# Minibinder variants against YciF

The target was protein YciF from Escherichia coli.

Target sequence: MNMKTIEDVFIHLLSDTYSAEKQLTRALAKLARATSNEKLSQAFHAHLEETHGQIERIDQVVESESNLKIKRMKCVAMEGLIEEANEVIESTEKNEVRDAALIAAAQKVEHYEIASYGTLATLAEQLGYRKAAKLLKETLEEEKATDIKLTDLAINNVNKKAENKA

Starting binder sequence: GAAKYRGYTLAQTFAAIEAADAELLAAKQSGGSDREARIAYYKREIEDLFDQFDDLLPKFIANRKGLYYREAFLKQAQ

Backbone model:
């Protein structure tokens, strides 16, 4: 891929993020069923529904500017993050220790998405794509909120139970 | 492919994914002469099942939103 302009970078990152979101819906379904803590499982289910809505919002971003399109690609970073989450599942029993490790894996995903949507929103502003920037900022705030929710679950519910299992 | 799993619900599709994941892990841990063939087979099965999952997920989410709305309405009426 030959990116020569800021718009080329924006389209590339938007397409990459679209792939990441598609991969993430599949992963969240597995995480929700693999966790033992009910509140954590519910958080993964809720974020799956949010992520589906975020995919639809990328479609709205594409519709908002006539020169935008989604290129076919695979987000390598998300593939790696999901593989690390799969390795947690494969190497643990369905218990509090797994739950704690899955929160860590999920937070890495959220921080990757925070970086991606933050960059997309900034580039959209620079390109004058005001509607796209607003939509991308909405998703950015959703990812930040999910990161906070996962931290709260770790501190208040999951890691305390995993610690007591010693 | 997907023809093999036609008619599965979202839940049945995901249960099949979990079963295929277990078989893939077992294949990765095996030392038999068919190890690589089994790995390739279950990887393909999992991808076919996730393609079906992708088709079913929007329908499931839409139905859950309808059910959630009815539950919220019933709670408000109490």
């Amino acid at each position: 891929m030959n990116m020569k302009t800021i718009e080329d970078v924006f389209i590339h990152l938007l397409s990459d993020t679209y792939s990441a979101e598609k991969q993430l819906t599949r992963a969240l379904a597995k995480l929700a069923r693999a966790t033992s803590n009910e509140k954590l499982s519910q958080a993964f289910h809720a974020h799956l529904e949010e992520t589906h809505g975020q995919i639809e919002r990328i479609d709205q971003v594409v519709e908002s500017e006539s020169n935008l399109k989604i290129k076919r690609m695979k987000c390598v970073a998300m593939e790696g993050l999901i593989e690390e989450a799969n390795e947690v599942i494969e190497s643990t029993e369905k218990n509090e220790v797994r739950d704690a490790a899955l929160i860590a894996a999920a937070q890495k995903v959220e921080h990757y998405e925070i970086a991606s949507y933050g960059t997309l929103a900034t580039l959209a502003e620079q390109l004058g794509y005001r509607k796209a920037a607003k939509l991308l900022k909405e998703t950015l705030e959703e990812e930040k909120a999910t990161d906070i929710k996962l931290t709260d679950l770790a501190i208040n519910n999951v890691n305390k139970k995993a610690e007591n299992k010693a | 492919g997907a023809a093999k799993y036609r008619g599965y619900t979202l839940a049945q599709t995901f249960a099949a994914i979990e079963a295929a994941d277990a078989e893939l892990l077992a294949a990765k841990q095996s030392g038999g002469s068919d190890r690589e063939a089994r790995i390739a087979y279950y990887k393909r099965e999992i991808e076919d099942l996730f393609d079906q999952f992708d088709d079913l997920l929007p329908k499931f989410i839409a139905n859950r939103k309808g059910l959630y709305y009815r539950e919220a309405f019933l709670k408000q009426a109490q």

The structures and binding effects described here, however plausible, were computed and not measured.

## The second helix, facing target R26 and A29

The first variant changed F to W at position 50, in the binder's second helix. Swapped into the starting design, this mutation boosted predicted binding. F50 had rested against target R26 and K30, and W50 kept both partners. The binder also shifted on the target, so that its L25 left target E90 and its F53 left target R26. The larger indole ring may have covered the long arginine and lysine side chains more fully, and it is generally a good partner for positive charges. This variant became the parent, the design on which further mutations were made.

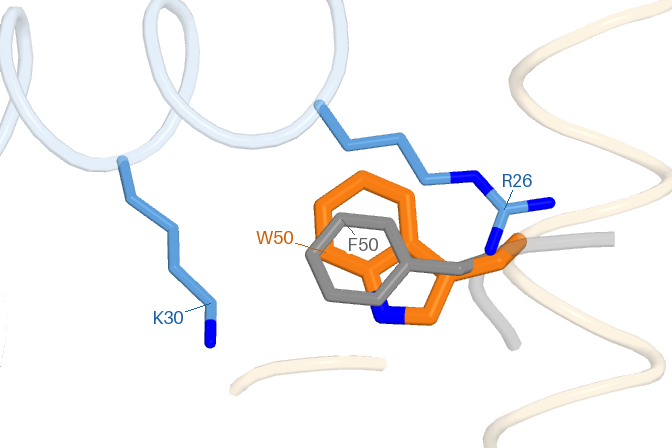
F to W at position 50 beside target R26 and K30, with the old side chain in gray, the new one in orange and target residues in blue. The close-ups each come from a single predicted structure, whose polar contacts are dashed; a bond that most other predictions lack is treated as absent in the text.

The next variant changed F to I at position 53, one turn along the same helix. When the binder took on this mutation, its engagement with the target was predicted to be severely impaired. In the parent, F53 lay against target A29. With I53, the binder could not be placed reliably, so there were no new contacts to compare. One possible reading is that the small alanine left room for an aromatic ring, which a shorter, branched side chain could not fill. F53 was retained.

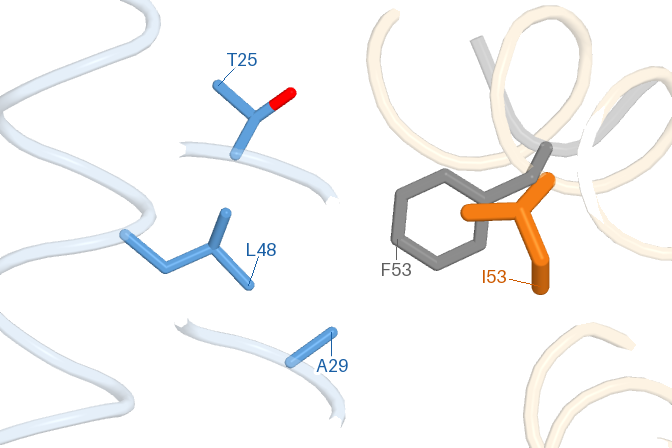
F to I at position 53, with target T25, A29 and L48.

## Around target R33, H45 and E49

One variant combined A to D at position 15 in the first helix, Y to T at position 68 in a loop, and F to Y at position 73 in the third helix. Its predicted binding far surpassed that of the parent. None of the old residues had held a steady contact with the target. Now D15 formed a salt bridge with target R33, T68 grazed target E49, and Y73 hydrogen-bonded to target R33 while lying against target H45.

The binder also settled into a different position. Its Y69 met target E49 through packing and a backbone hydrogen bond, and its R70 paired with target E38. The added carboxylate and tyrosine hydroxyl both suited an arginine partner, but the gain could not be assigned to any one mutation. All three were carried forward.

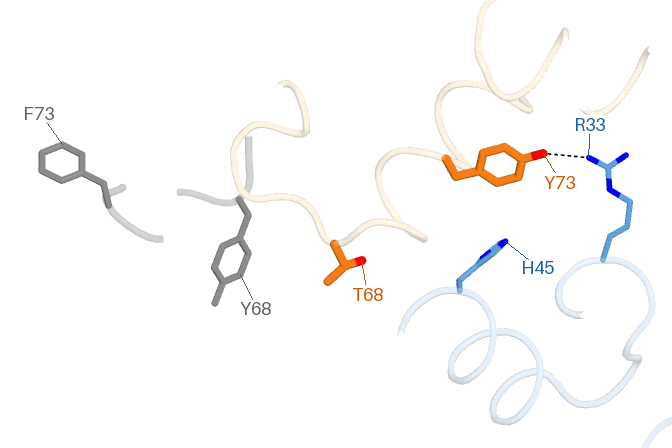
F to Y at position 73 and Y to T at position 68, with target R33 and H45 and the old binder superimposed on the new pose.

## The first helix and the contact with target H52

In the first helix, A was changed to V at position 11. Introduced into the parent, the mutation gave predicted binding a slight boost. Neither alanine nor valine touched the target consistently, so the contacts did not explain the difference. V11 was kept in the new parent.

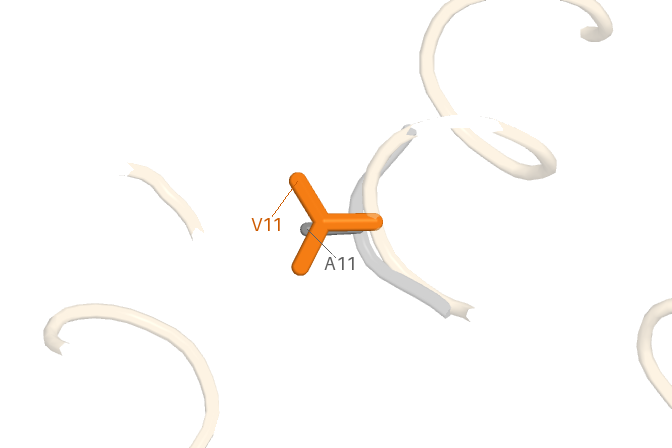
A to V at position 11, with no target residue near enough to be shown.

Toward the end of the second helix, I was changed to M at position 61. With this mutation, the binder's engagement with the target was expected to be preserved. I61 had touched target H52, and the longer methionine reached target E49 as well. Binder L25 also returned to target E90. Against this, binder E18 lost its salt bridge to target R33, and binder R64 and Y73 lost their packing against target E49 and H45, respectively. These changes may have offset one another. The parent kept I61.

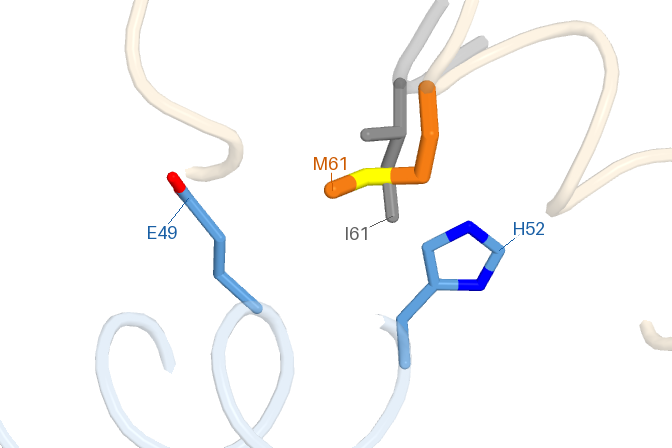
I to M at position 61, with target E49 and H52.

Back in the first helix, F was changed to L at position 14. Computed binding by this variant surpassed that of the parent. The phenylalanine had lain across target A29, K30 and R33, whereas leucine touched only A29 and R33. Binder F53 regained its contact with target R26, and binder E18 stopped packing against target R33 but kept the salt bridge. A smaller hydrophobic side chain may have let its neighbors sit more comfortably, even though it covered less of the target itself. This variant became the parent.

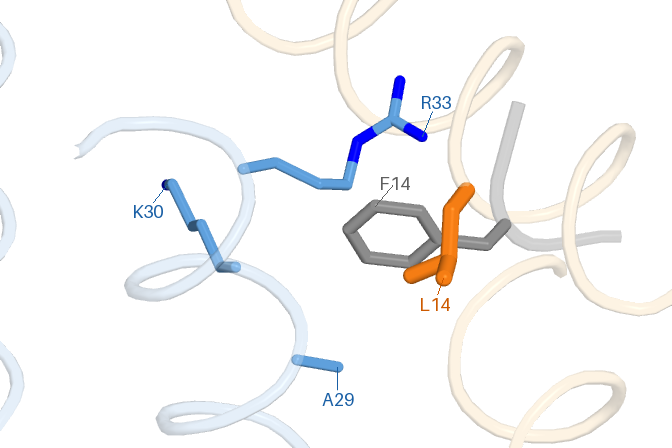
F to L at position 14, with target A29, K30 and R33.

Farther along that helix, L was changed to G at position 25. Placed in the parent, the mutation left predicted binding essentially unaltered. L25 had leaned on target E90, and glycine, having no side chain, made no lasting contact. A leucine against a charged glutamate probably contributed little to begin with. The glycine was not carried forward.

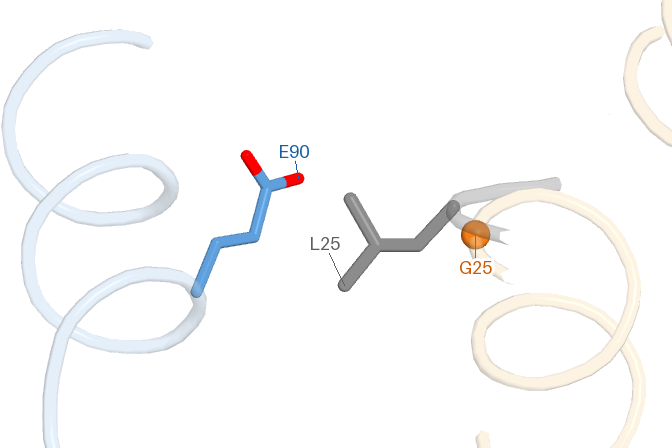
L to G at position 25, with target E90.

## The second and third helices, along target E38 to H52

Another variant combined Q to I at position 52 and I to M at position 61, both in the second helix, with T to S at position 68 in the loop. When the binder took on all three, its modelled engagement was preserved. Position 52 had no stable contact before or after, M61 again reached target E49 as well as H52, and S68 brushed target E49 as lightly as threonine had. Elsewhere, binder F53 picked up target T25, while binder E47 lost its salt bridge to target R26. Small opposing effects could not be excluded, and none of the mutations was kept.

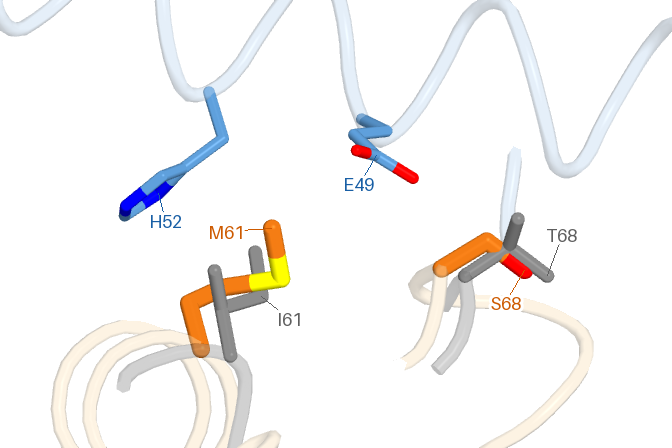
I to M at position 61 and T to S at position 68, with target E49 and H52.

In the third helix, Y was changed to L at position 73. Predicted binding by this variant resembled that of the parent. Leucine could not make the tyrosine's hydrogen bond to target R33, and it only skimmed target H45. Binder L14 also left target A29, and binder R70 lost its salt bridge to target E38 and its hydrogen bond to target S41, while binder F53 gained target T25. The contacts did not explain why these losses cost so little, but the result suggested that the Y73 hydrogen bond was dispensable in this parent. Y73 stayed in place.

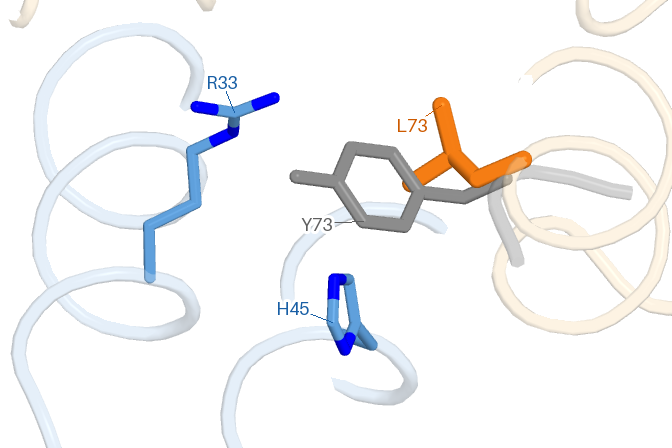
Y to L at position 73, with target R33 and H45.

The next variant changed I to H at position 61. Swapped into the parent, this mutation made no appreciable difference to computed binding. Histidine lay against target H52 as isoleucine had, although binder P58 lost its own contact with that residue and binder R70 lost its salt bridge to target E38. The position appeared to accept a polar ring about as readily as an aliphatic side chain. The parent was unchanged.

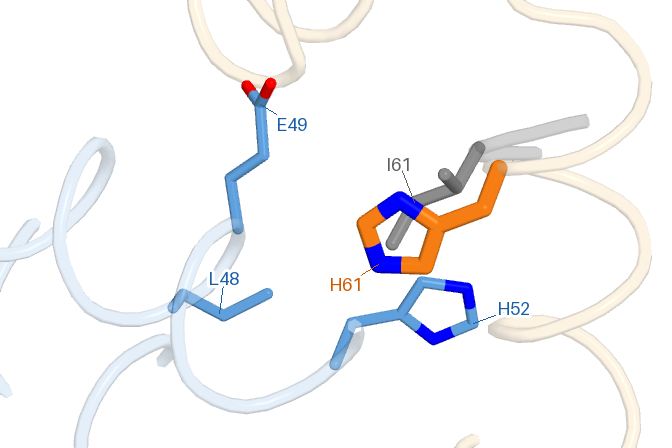
I to H at position 61, with target L48, E49 and H52.

I to M at position 61 was then made on its own in the parent that carried L14. With methionine there, the binder was predicted to engage the target about as well as before. M61 added target E49 to the existing contact with target H52, and nothing changed elsewhere. This suggested that the extra reach to E49 was worth little in itself. I61 was retained.

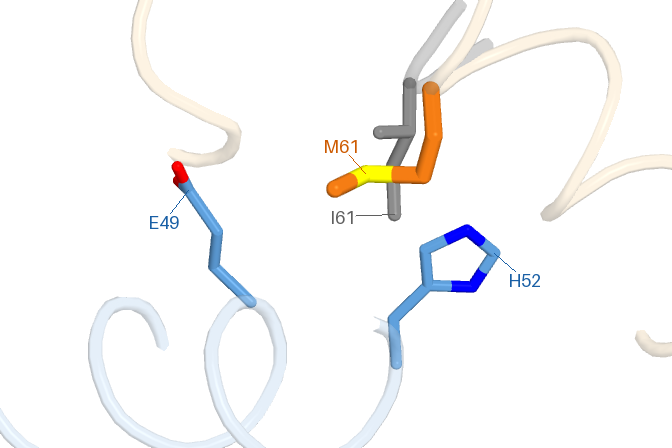
I to M at position 61, shown beside target E49 and H52.

In the third helix, R was changed to Y at position 70. Predicted binding by this variant trailed that of the parent. R70 had formed a salt bridge with target E38, hydrogen-bonded to target S41 and H45, and lain along target S41, Q42 and H45. Tyrosine kept only the packing against Q42 and H45. Earlier variants had lost the E38 salt bridge without a clear penalty, so the cost more likely came from losing the arginine's polar interactions together, or from a poorer fit of the rigid ring. The parent kept R70.

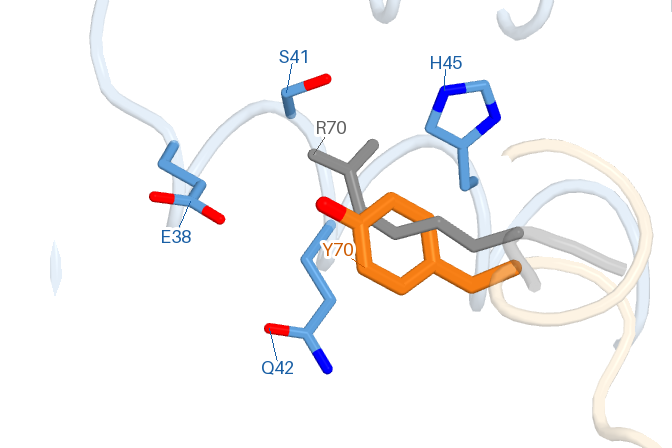
R to Y at position 70, with target E38, S41, Q42 and H45.

## Side chains facing target R33 and L48

In the first helix, E was changed to W at position 18. Introduced into the parent, the mutation slightly impaired predicted binding. E18 had formed a salt bridge with target R33. Tryptophan instead spread over target K30, R33, A34 and I89, and binder F53 gained target T25. The broader packing apparently fell just short of replacing a complementary charge on this basic patch. E18 was retained.

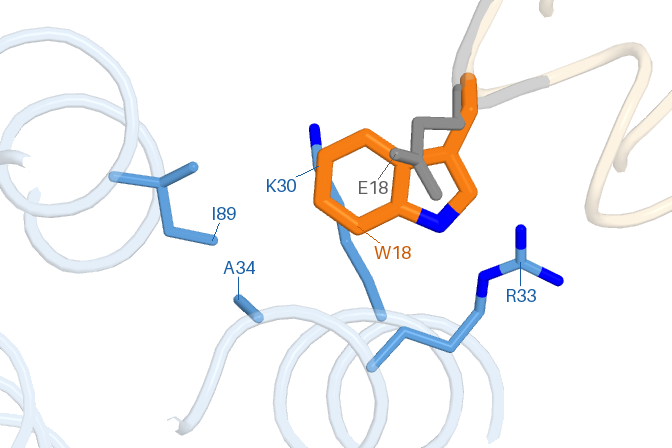
E to W at position 18, with target K30, R33, A34 and I89.

In the second helix, L was changed to F at position 57. When the binder took on this mutation, its engagement was expected to be preserved. Leucine had touched target T25 and L48, whereas phenylalanine kept L48 and exchanged T25 for target H52. Binder R70 also stopped packing against target S41. Either hydrophobic side chain seemed adequate to cover target L48, and the parent kept L57.

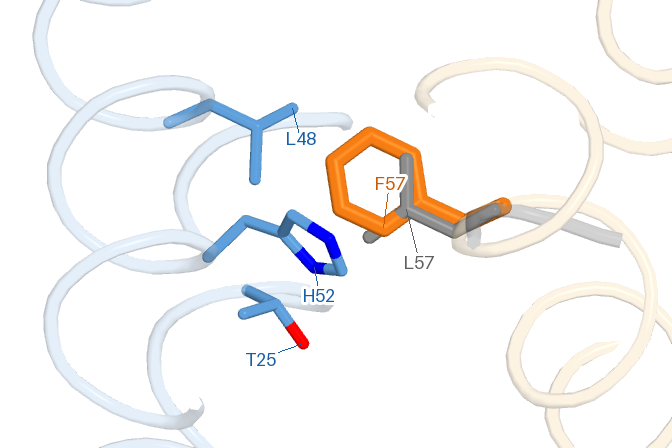
L to F at position 57, with target T25, L48 and H52.

## The whole interface

The best design overall carried A to V at position 11, F to L at position 14, A to D at position 15, F to W at position 50, Y to T at position 68 and F to Y at position 73. Its predicted binding was far better than that of the starting design, and its interface was modelled with confidence.

Final binder sequence: GAAKYRGYTLVQTLDAIEAADAELLAAKQSGGSDREARIAYYKREIEDLWDQFDDLLPKFIANRKGLTYREAYLKQAQ

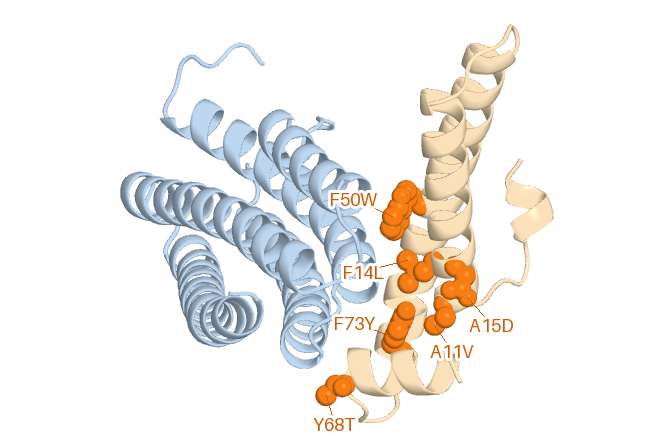
The final complex, with the target in pale blue, the binder in pale orange and the side chains that differ from the start as orange spheres.

## What YciF wanted from a binder

The predictions favored acidic side chains facing the target's basic patch. Binder D15 and E18 paired with target R33, binder D21 with target K30, and binder E47, D51 and D54 with target R26. Among these charges, the preferred hydrophobic size depended on the position: tryptophan at 50 over target R26 and K30, phenylalanine at 53 beside target A29, and the smaller leucine at 14.

Along target E38 to H52, the predictions favored arginine at binder position 70, where it combined charge pairing, hydrogen bonds and packing. Binder Y69 lay against target H45, L48 and E49, and binder R64 paired with target E49, although neither position was varied. Positions 25, 57, 61 and 73 tolerated the replacements tried, with no clear predicted benefit.

The changes to avoid, in decreasing order of predicted cost, were isoleucine for the ring at position 53, tyrosine for the arginine at 70, and tryptophan for the acid at 18. Touching more of the target was not in itself enough to improve predicted binding.